How does a small protein grip a surface where greasy side chains lie among charged ones? Leucines and phenylalanines favor a nonpolar cover, while the acids and bases beside them are costly to bury without a polar partner. Here that surface belongs to a bacterial four-helix bundle protein, and the binder is a 93-residue helical minibinder. Every structure and outcome below is computed, and none is measured.

Target: MKPHQNLEVWKQSFALVKKLYILTSTFPLEERFGLISQIRRACTSIPVNIAEGAARRSDKELQQFLYIALGSASELDTLLLLATELNFLSAKEFELISIDLDSIFKLLLGFINMVKKRIKV

Starting binder: MSPEERSARIRSDIKEVLRLLAAQRRAYRAREKARAENGDDSISDEELQEAFEESYQQKIRPVISRLGAEVYLAKMNGNYSLVREYIREFVAQ

A model of the two together, with the target as the first chain:
């Protein structure tokens, strides 16, 4: 078992990828290389960067990868809002996904803060 | 930055992202129409995807990053409806 697989933030972000692949499969085909592609790229970037950071021995490197994951989460949030207002997602679907994404934001920020404190020594 | 300057920047950024996304949809539709009506297969899926990715990285993603900061702050402060109102204004046009 890899070290990152016991992390709650990794588990939640990994589960979110599956949900968003399913949800974006209902988008208009015209978005195949647009919003479909970019939402899927942004959401997969989150668990990938958490795993990459967890594999590093340095807390500085870990922090860098966690900030990349946070940036991807922010990008994803904006893309989903746009998709909802363009009527590609229902308000209900967006509401449910936002609960998941807000939890991931909180866990990432907490993780970054904990790592940041370890570096300050 | 004044509240008016911040609001104008948010509106401009939303307008630009929506314009660029709509242009991608139009380009996709045009390619599909050319294939279906004229048998014109000159632009492959891979070529179109690469062009859209390049445009996203160069033009759309920087604006998404600026908007992302504002969306995040709006969620934390309970002002989410303001950003959604701006998006609805441009979608309705």
């Amino acid at each position: 078992m890899k070290p990152h697989q016991n992390l709650e933030v990794w588990k939640q972000s990994f589960a979110l990828v599956k949900k968003l692949y399913i949800l974006t499969s209902t988008f208009p085909l015209e978005e195949r290389f647009g919003l479909i592609s970019q939402i899927r790229r942004a959401c997969t970037s989150i668990p990938v960067n958490i795993a990459e950071g967890a594999a590093r021995r340095s807390d500085k490197e870990l922090q860098q990868f966690l900030y990349i994951a946070l940036g991807s989460a922010s990008e994803l949030d904006t893309l989903l809002l746009l998709a909802t207002e363009l009527n590609f997602l229902s308000a209900k679907e967006f509401e449910l996904i936002s609960i998941d994404l807000d939890s991931i934001f909180k866990l990432l920020l907490g993780f970054i803060n904990m790592v940041k404190k370890r570096i300050k020594v | 930055m004044s509240p008016e300057e911040r609001s104008a920047r948010i509106r401009s950024d939303i307008k630009e992202v929506l314009r660029l996304l709509a242009a991608q949809r139009r380009a996709y539709r045009a390619r599909e129409k050319a294939r279906a009506e004229n048998g014109d297969d000159s632009i492959s899926d891979e070529e179109l995807q690469e062009a859209f990715e390049e445009s996203y990285q160069q033009k759309i993603r920087p604006v998404i990053s600026r908007l992302g900061a504002e969306v995040y702050l709006a969620k934390m402060n309970g002002n989410y409806s303001l950003v959604r109102e701006y998006i609805r204004e441009f979608v309705a046009q």

The starting binder is the first running best, and each step makes its substitutions on the running best of the moment.

What does D45E/Y56W do in the binder's second helix? Computed binding goes down. E45 keeps the aspartate's salt bridge to target R32 and its contact with F33. W56 hydrogen-bonds to target Q38 and reaches L79, but gives up the tyrosine's hydrogen bond and packing with target E75, against which binder R61 also stops packing. Poorer support for that acid is a plausible cause, though D45E may contribute.

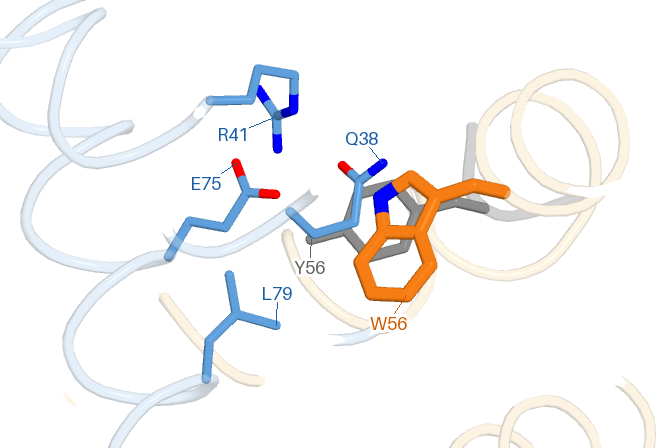
Y56W beside target Q38, R41, E75 and L79, with the old side chain gray, the new one orange and target residues blue. In every panel, a dashed line is a polar contact in that particular model; the text goes by what most predictions agree on, which may be fewer bonds.

How does Y28H/R84Y fare, with changes in the first and third helices? The modelled interface deteriorates sharply. The smaller H28 still meets target E30 and F33 but no longer covers L29. Y84 retains target L81 and adds F94, yet cannot reproduce the arginine's salt bridge to E85. Either loss could matter.

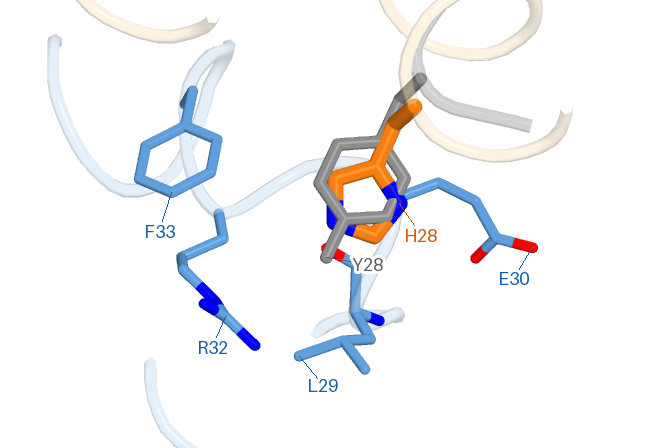
Y28H with target L29, E30, R32 and F33.

What follows from Q49I/G68Q in the second helix? The predicted effect is strongly negative. I49 rests on target F33, as the glutamine did. G68 only grazed target S74 and T78, whereas Q68 presses against S74 and E75. A long side chain may crowd this close approach between helices, but the contacts alone do not explain so large a drop.

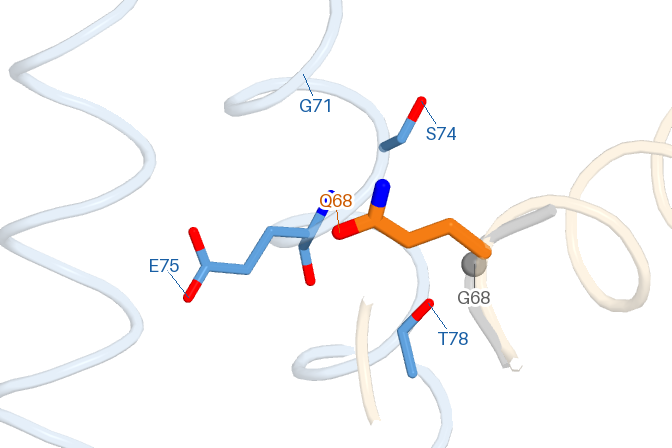
G68Q with target G71, S74, E75 and T78.

And Y56F/G68D? The modelled interaction gets weaker. D68 gains a hydrogen bond to target S74, but F56, lacking a hydroxyl, leaves E75 and lies against Q38 and L79. Binder R61 loses its salt bridge to target E75 too. As with tryptophan at 56, that acid is left less well partnered, and the new aspartate nearby may add repulsion.

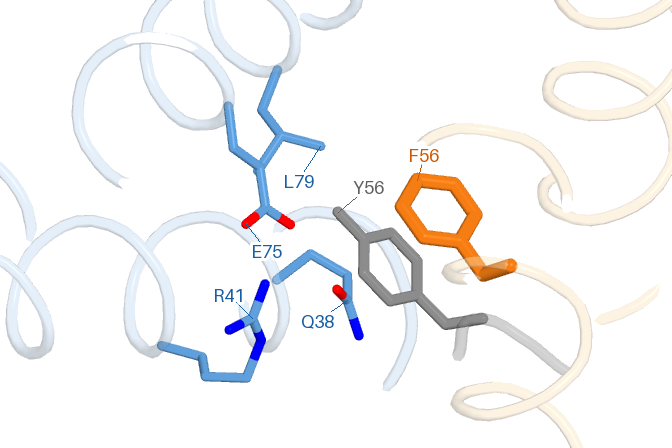
Y56F with target Q38, R41, E75 and L79.

What happens with I64D/R88K? Computed binding falls steeply. I64, in the second helix, lay against target E75 and T78; D64 loses that packing and puts a negative charge beside E75. In the third helix, K88 still touches target E85 but without the arginine's salt bridge. Both changes seem poorly suited to an acidic surface.

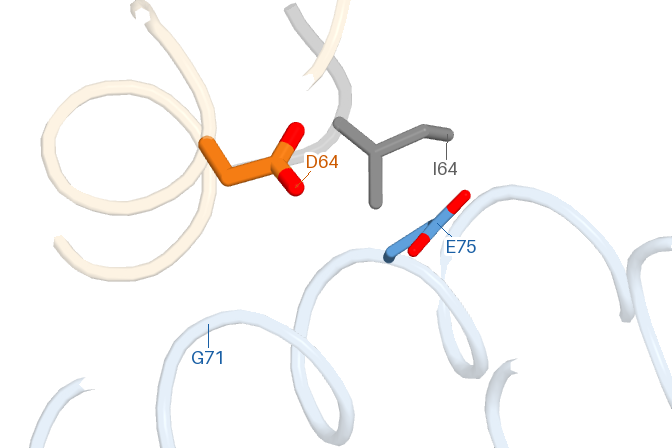
I64D with target G71 and E75, the old binder laid onto the new pose.

How does the binder respond to R31K/F52Y? The modelled interface deteriorates. R31, in the first helix, only brushed target F33, and K31 has no lasting contact. Y52 sits on F33 as the phenylalanine did, while binder D45 slips off that ring. These small shifts offer no clear explanation.

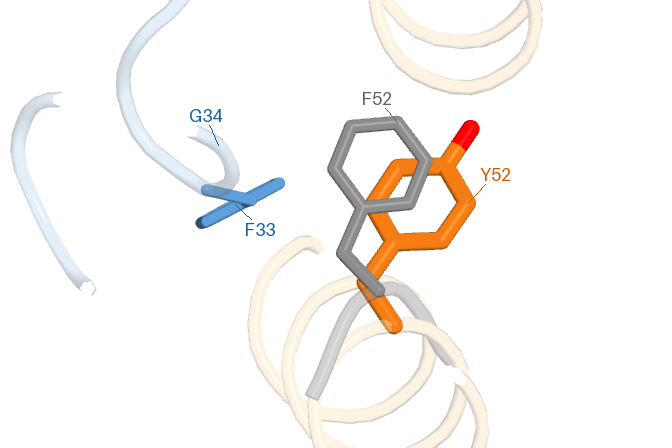
F52Y with target F33 and G34.

What if the pair is L18M/F52Y? Computed binding is essentially unchanged. M18 takes over the leucine's contact with target L86, Y52 stays on F33, and binder V17 picks up L82. Tyrosine can thus be accommodated at 52, which casts suspicion on R31K in the previous step, unless methionine compensates here.

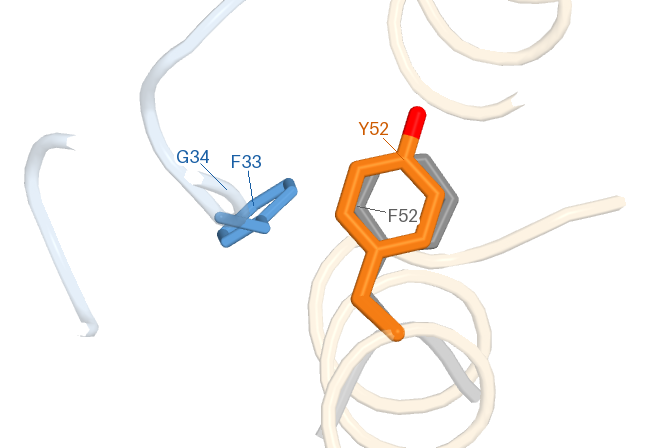
F52Y, here paired with L18M, beside target F33 and G34.

What comes of L18V/E53H? The predicted effect is about neutral. The shorter V18 leaves target L86 and only skims L82. H53, in the second helix, exchanges the glutamate's hydrogen bond to target Q38 for packing on R41. Neither original contact appears essential, although gains and losses could cancel.

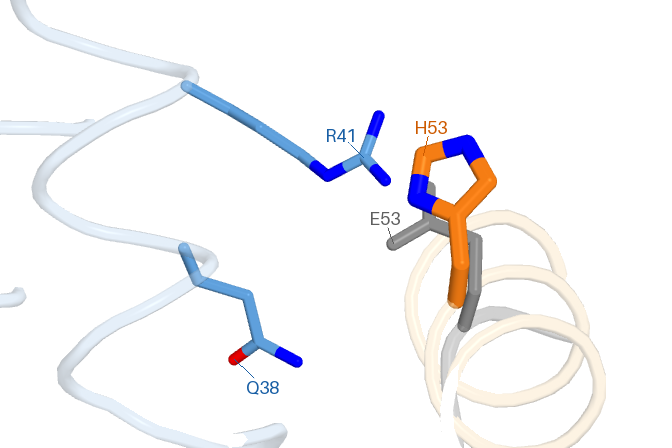
E53H with target Q38 and R41.

Where does R29H/L48A lead? The modelled interaction gets much weaker. H29 still touches target E30, but the salt bridge is gone, as expected for a shorter, mostly uncharged side chain. A48 remains on target F33 with far less nonpolar surface than leucine offers. Both probably loosen the hold on this end of the site.

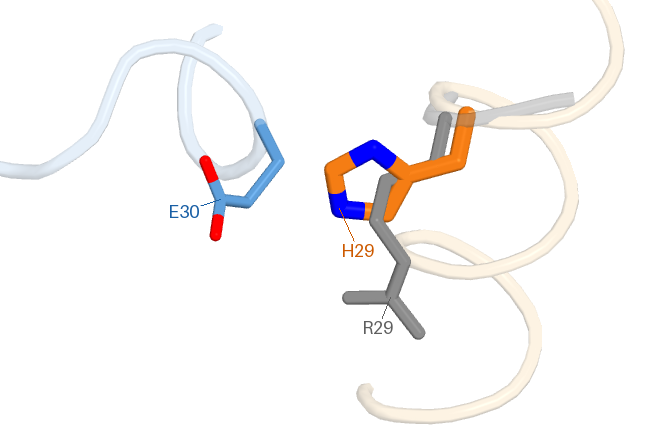
R29H with target E30.

What about R25Y/K75T? The predicted effect is heavily negative, and the model can no longer place the binder reliably. In the running best, R25 lies along target E30 and E31, forming a salt bridge with E31, while K75 pairs with target D77 and D102. Removing positive charges at both ends of the interface may be the cause, but the new side chains' contacts are unknown.

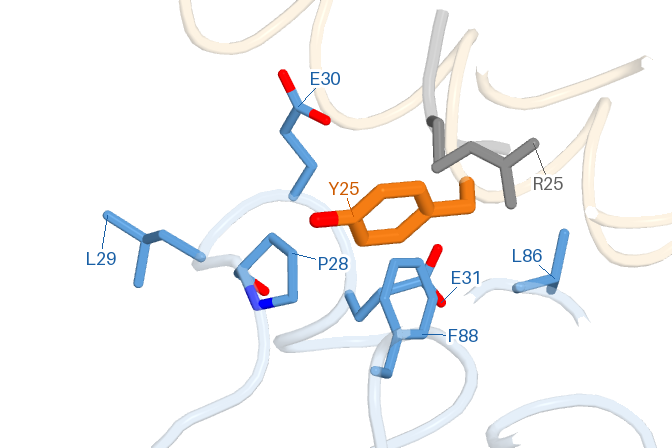
R25Y with target P28, L29, E30, E31, L86 and F88, the variant laid onto the earlier design's pose.

What is the result of L67N/R84S? Computed binding goes down. L67, in the second helix, rested on target T78, while the polar N67 finds no regular partner. S84 hydrogen-bonds to target E85 but loses the salt bridge and the packing on L81. Serine seemingly replaces only part of what arginine does with its charged tip and long stem.

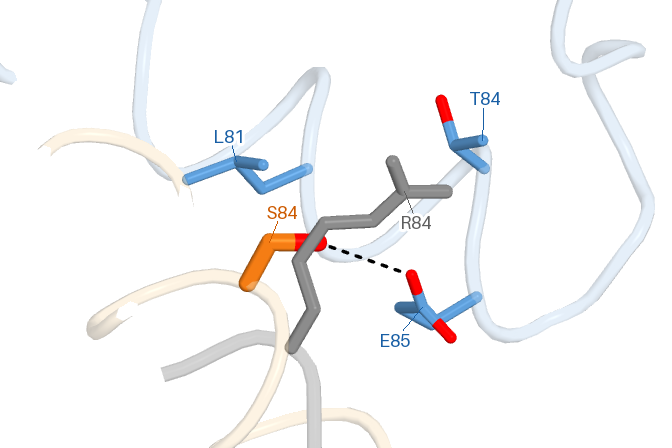
R84S with target L81, T84 and E85.

What does Y72F/Y80H bring? The modelled interface improves, and both substitutions enter the running best. F72, in the second helix, keeps the tyrosine's contacts with target F105 and L109; shedding a hydroxyl may suit those nonpolar neighbors. H80, in a loop, lets go of target F94. Elsewhere, binder V17 gains target L82 and I64 gains L79, while L18 leaves L86. The benefit cannot be assigned to either substitution alone.

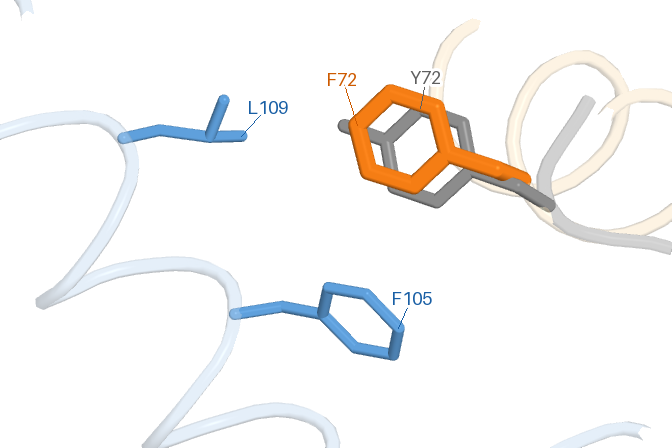
Y72F with target F105 and L109.

On this new background, what does Q57W/L67S do? Computed binding drops a long way. W57, in the second helix, lies against target R41, which the glutamine hardly reached. S67 loses the leucine's now marginal contact with target T78, and binder I87 comes away from L82 and E85. A polar residue at 67 may disturb the binder's own helix packing, though the tryptophan could also be responsible.

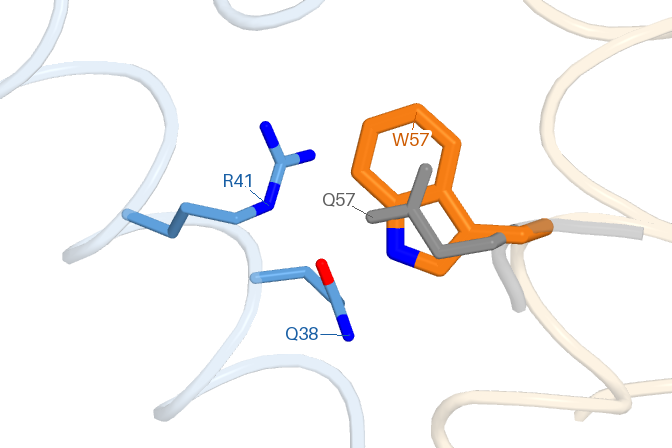
Q57W with target Q38 and R41.

How does Q49L/E53R turn out? The modelled interaction weakens. L49 maintains the contact with target F33, but R53 loses the hydrogen bond to Q38 and scarcely meets it. The variant with histidine at 53 lost that bond without a net penalty, so a positive charge near target R41, or the change at 49, is a likelier cause.

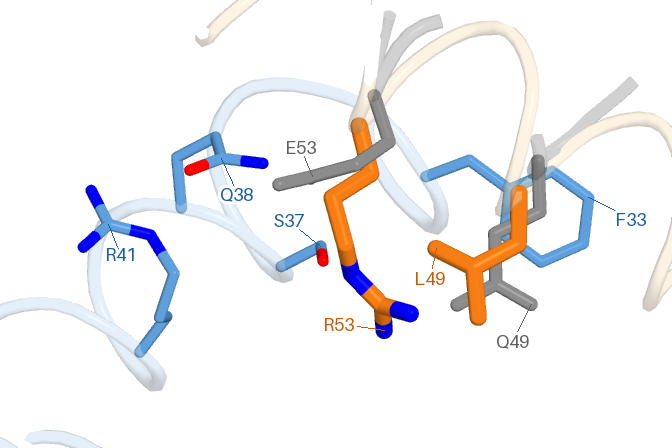
Q49L/E53R with target F33, S37, Q38 and R41.

What is the effect of G68A/K75R? Computed binding goes up, and the running best takes on both substitutions. G68 had been making backbone hydrogen bonds to target S74 and T78; A68 instead packs on S74, its methyl perhaps fitting where glutamine and aspartate fit poorly. R75 preserves the salt bridges to target D77 and D102, adds hydrogen bonds to the side chain and backbone of S98, and packs on S98 and F105. Binder V71 and M76 also gain contacts, with target D77 and F105 respectively. Arginine's broad, hydrogen-bonding tip offers an attractive explanation, but alanine may share the credit.

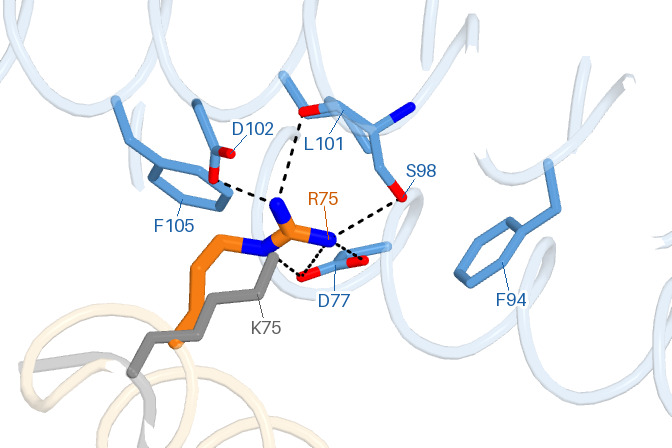
K75R with target D77, F94, S98, L101, D102 and F105.

What does Q49K/R84H do to that design? The predicted effect is negative. K49 still lies on target F33. H84 keeps target L81 but loses F94 and the salt bridge to E85. Every replacement of R84 sacrifices that bridge and accompanies a poorer prediction, although each comes with a second substitution.

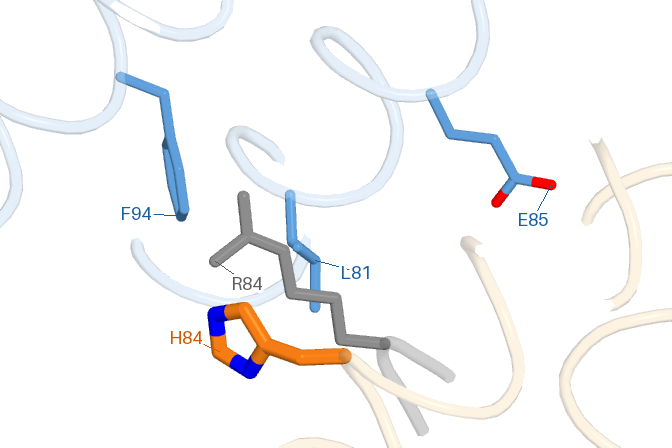
R84H with target L81, E85 and F94.

The best design overall therefore carries G68A/Y72F/K75R/Y80H. Its modelled interface is confidently placed and much improved over the start.

Final binder: MSPEERSARIRSDIKEVLRLLAAQRRAYRAREKARAENGDDSISDEELQEAFEESYQQKIRPVISRLAAEVFLARMNGNHSLVREYIREFVAQ

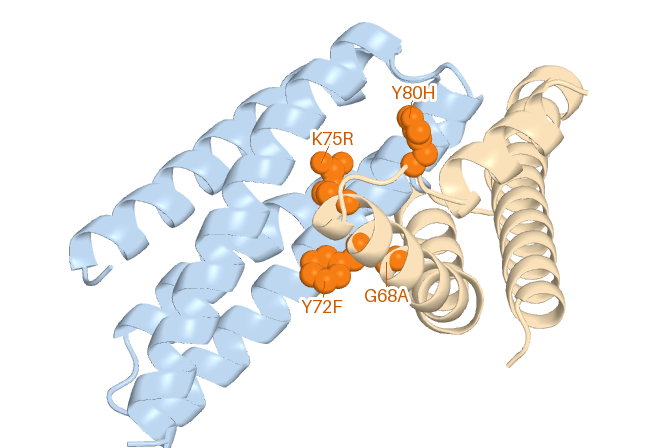
The whole final complex, with the target pale blue, the binder pale orange and side chains that differ from the start as orange spheres.

What, then, does this target want? Since the substitutions come in pairs, single-position preferences remain inferences. The predictions favor long, positive binder side chains facing the target's acids: R25 at E31, R29 at E30, R75 at D77 and D102, and R84 and R88 at E85. Target E75 seems best served by binder Y56 and R61, with the nonpolar I64 alongside.

They also favor nonpolar cover: binder Y28, L48 and an aromatic residue at 52 around target F33, F72 against target F105 and L109, and I87 over target L81 and L82. Position 68 appears to need a small side chain such as alanine, while 18 tolerates other nonpolar residues. The changes to avoid, by these predictions, are removing the salt-bridging charges, placing an acid beside target E75, shrinking the cover around target F33, and making binder position 67 polar. Replacing binder Q49 shows no benefit in any pairing tried.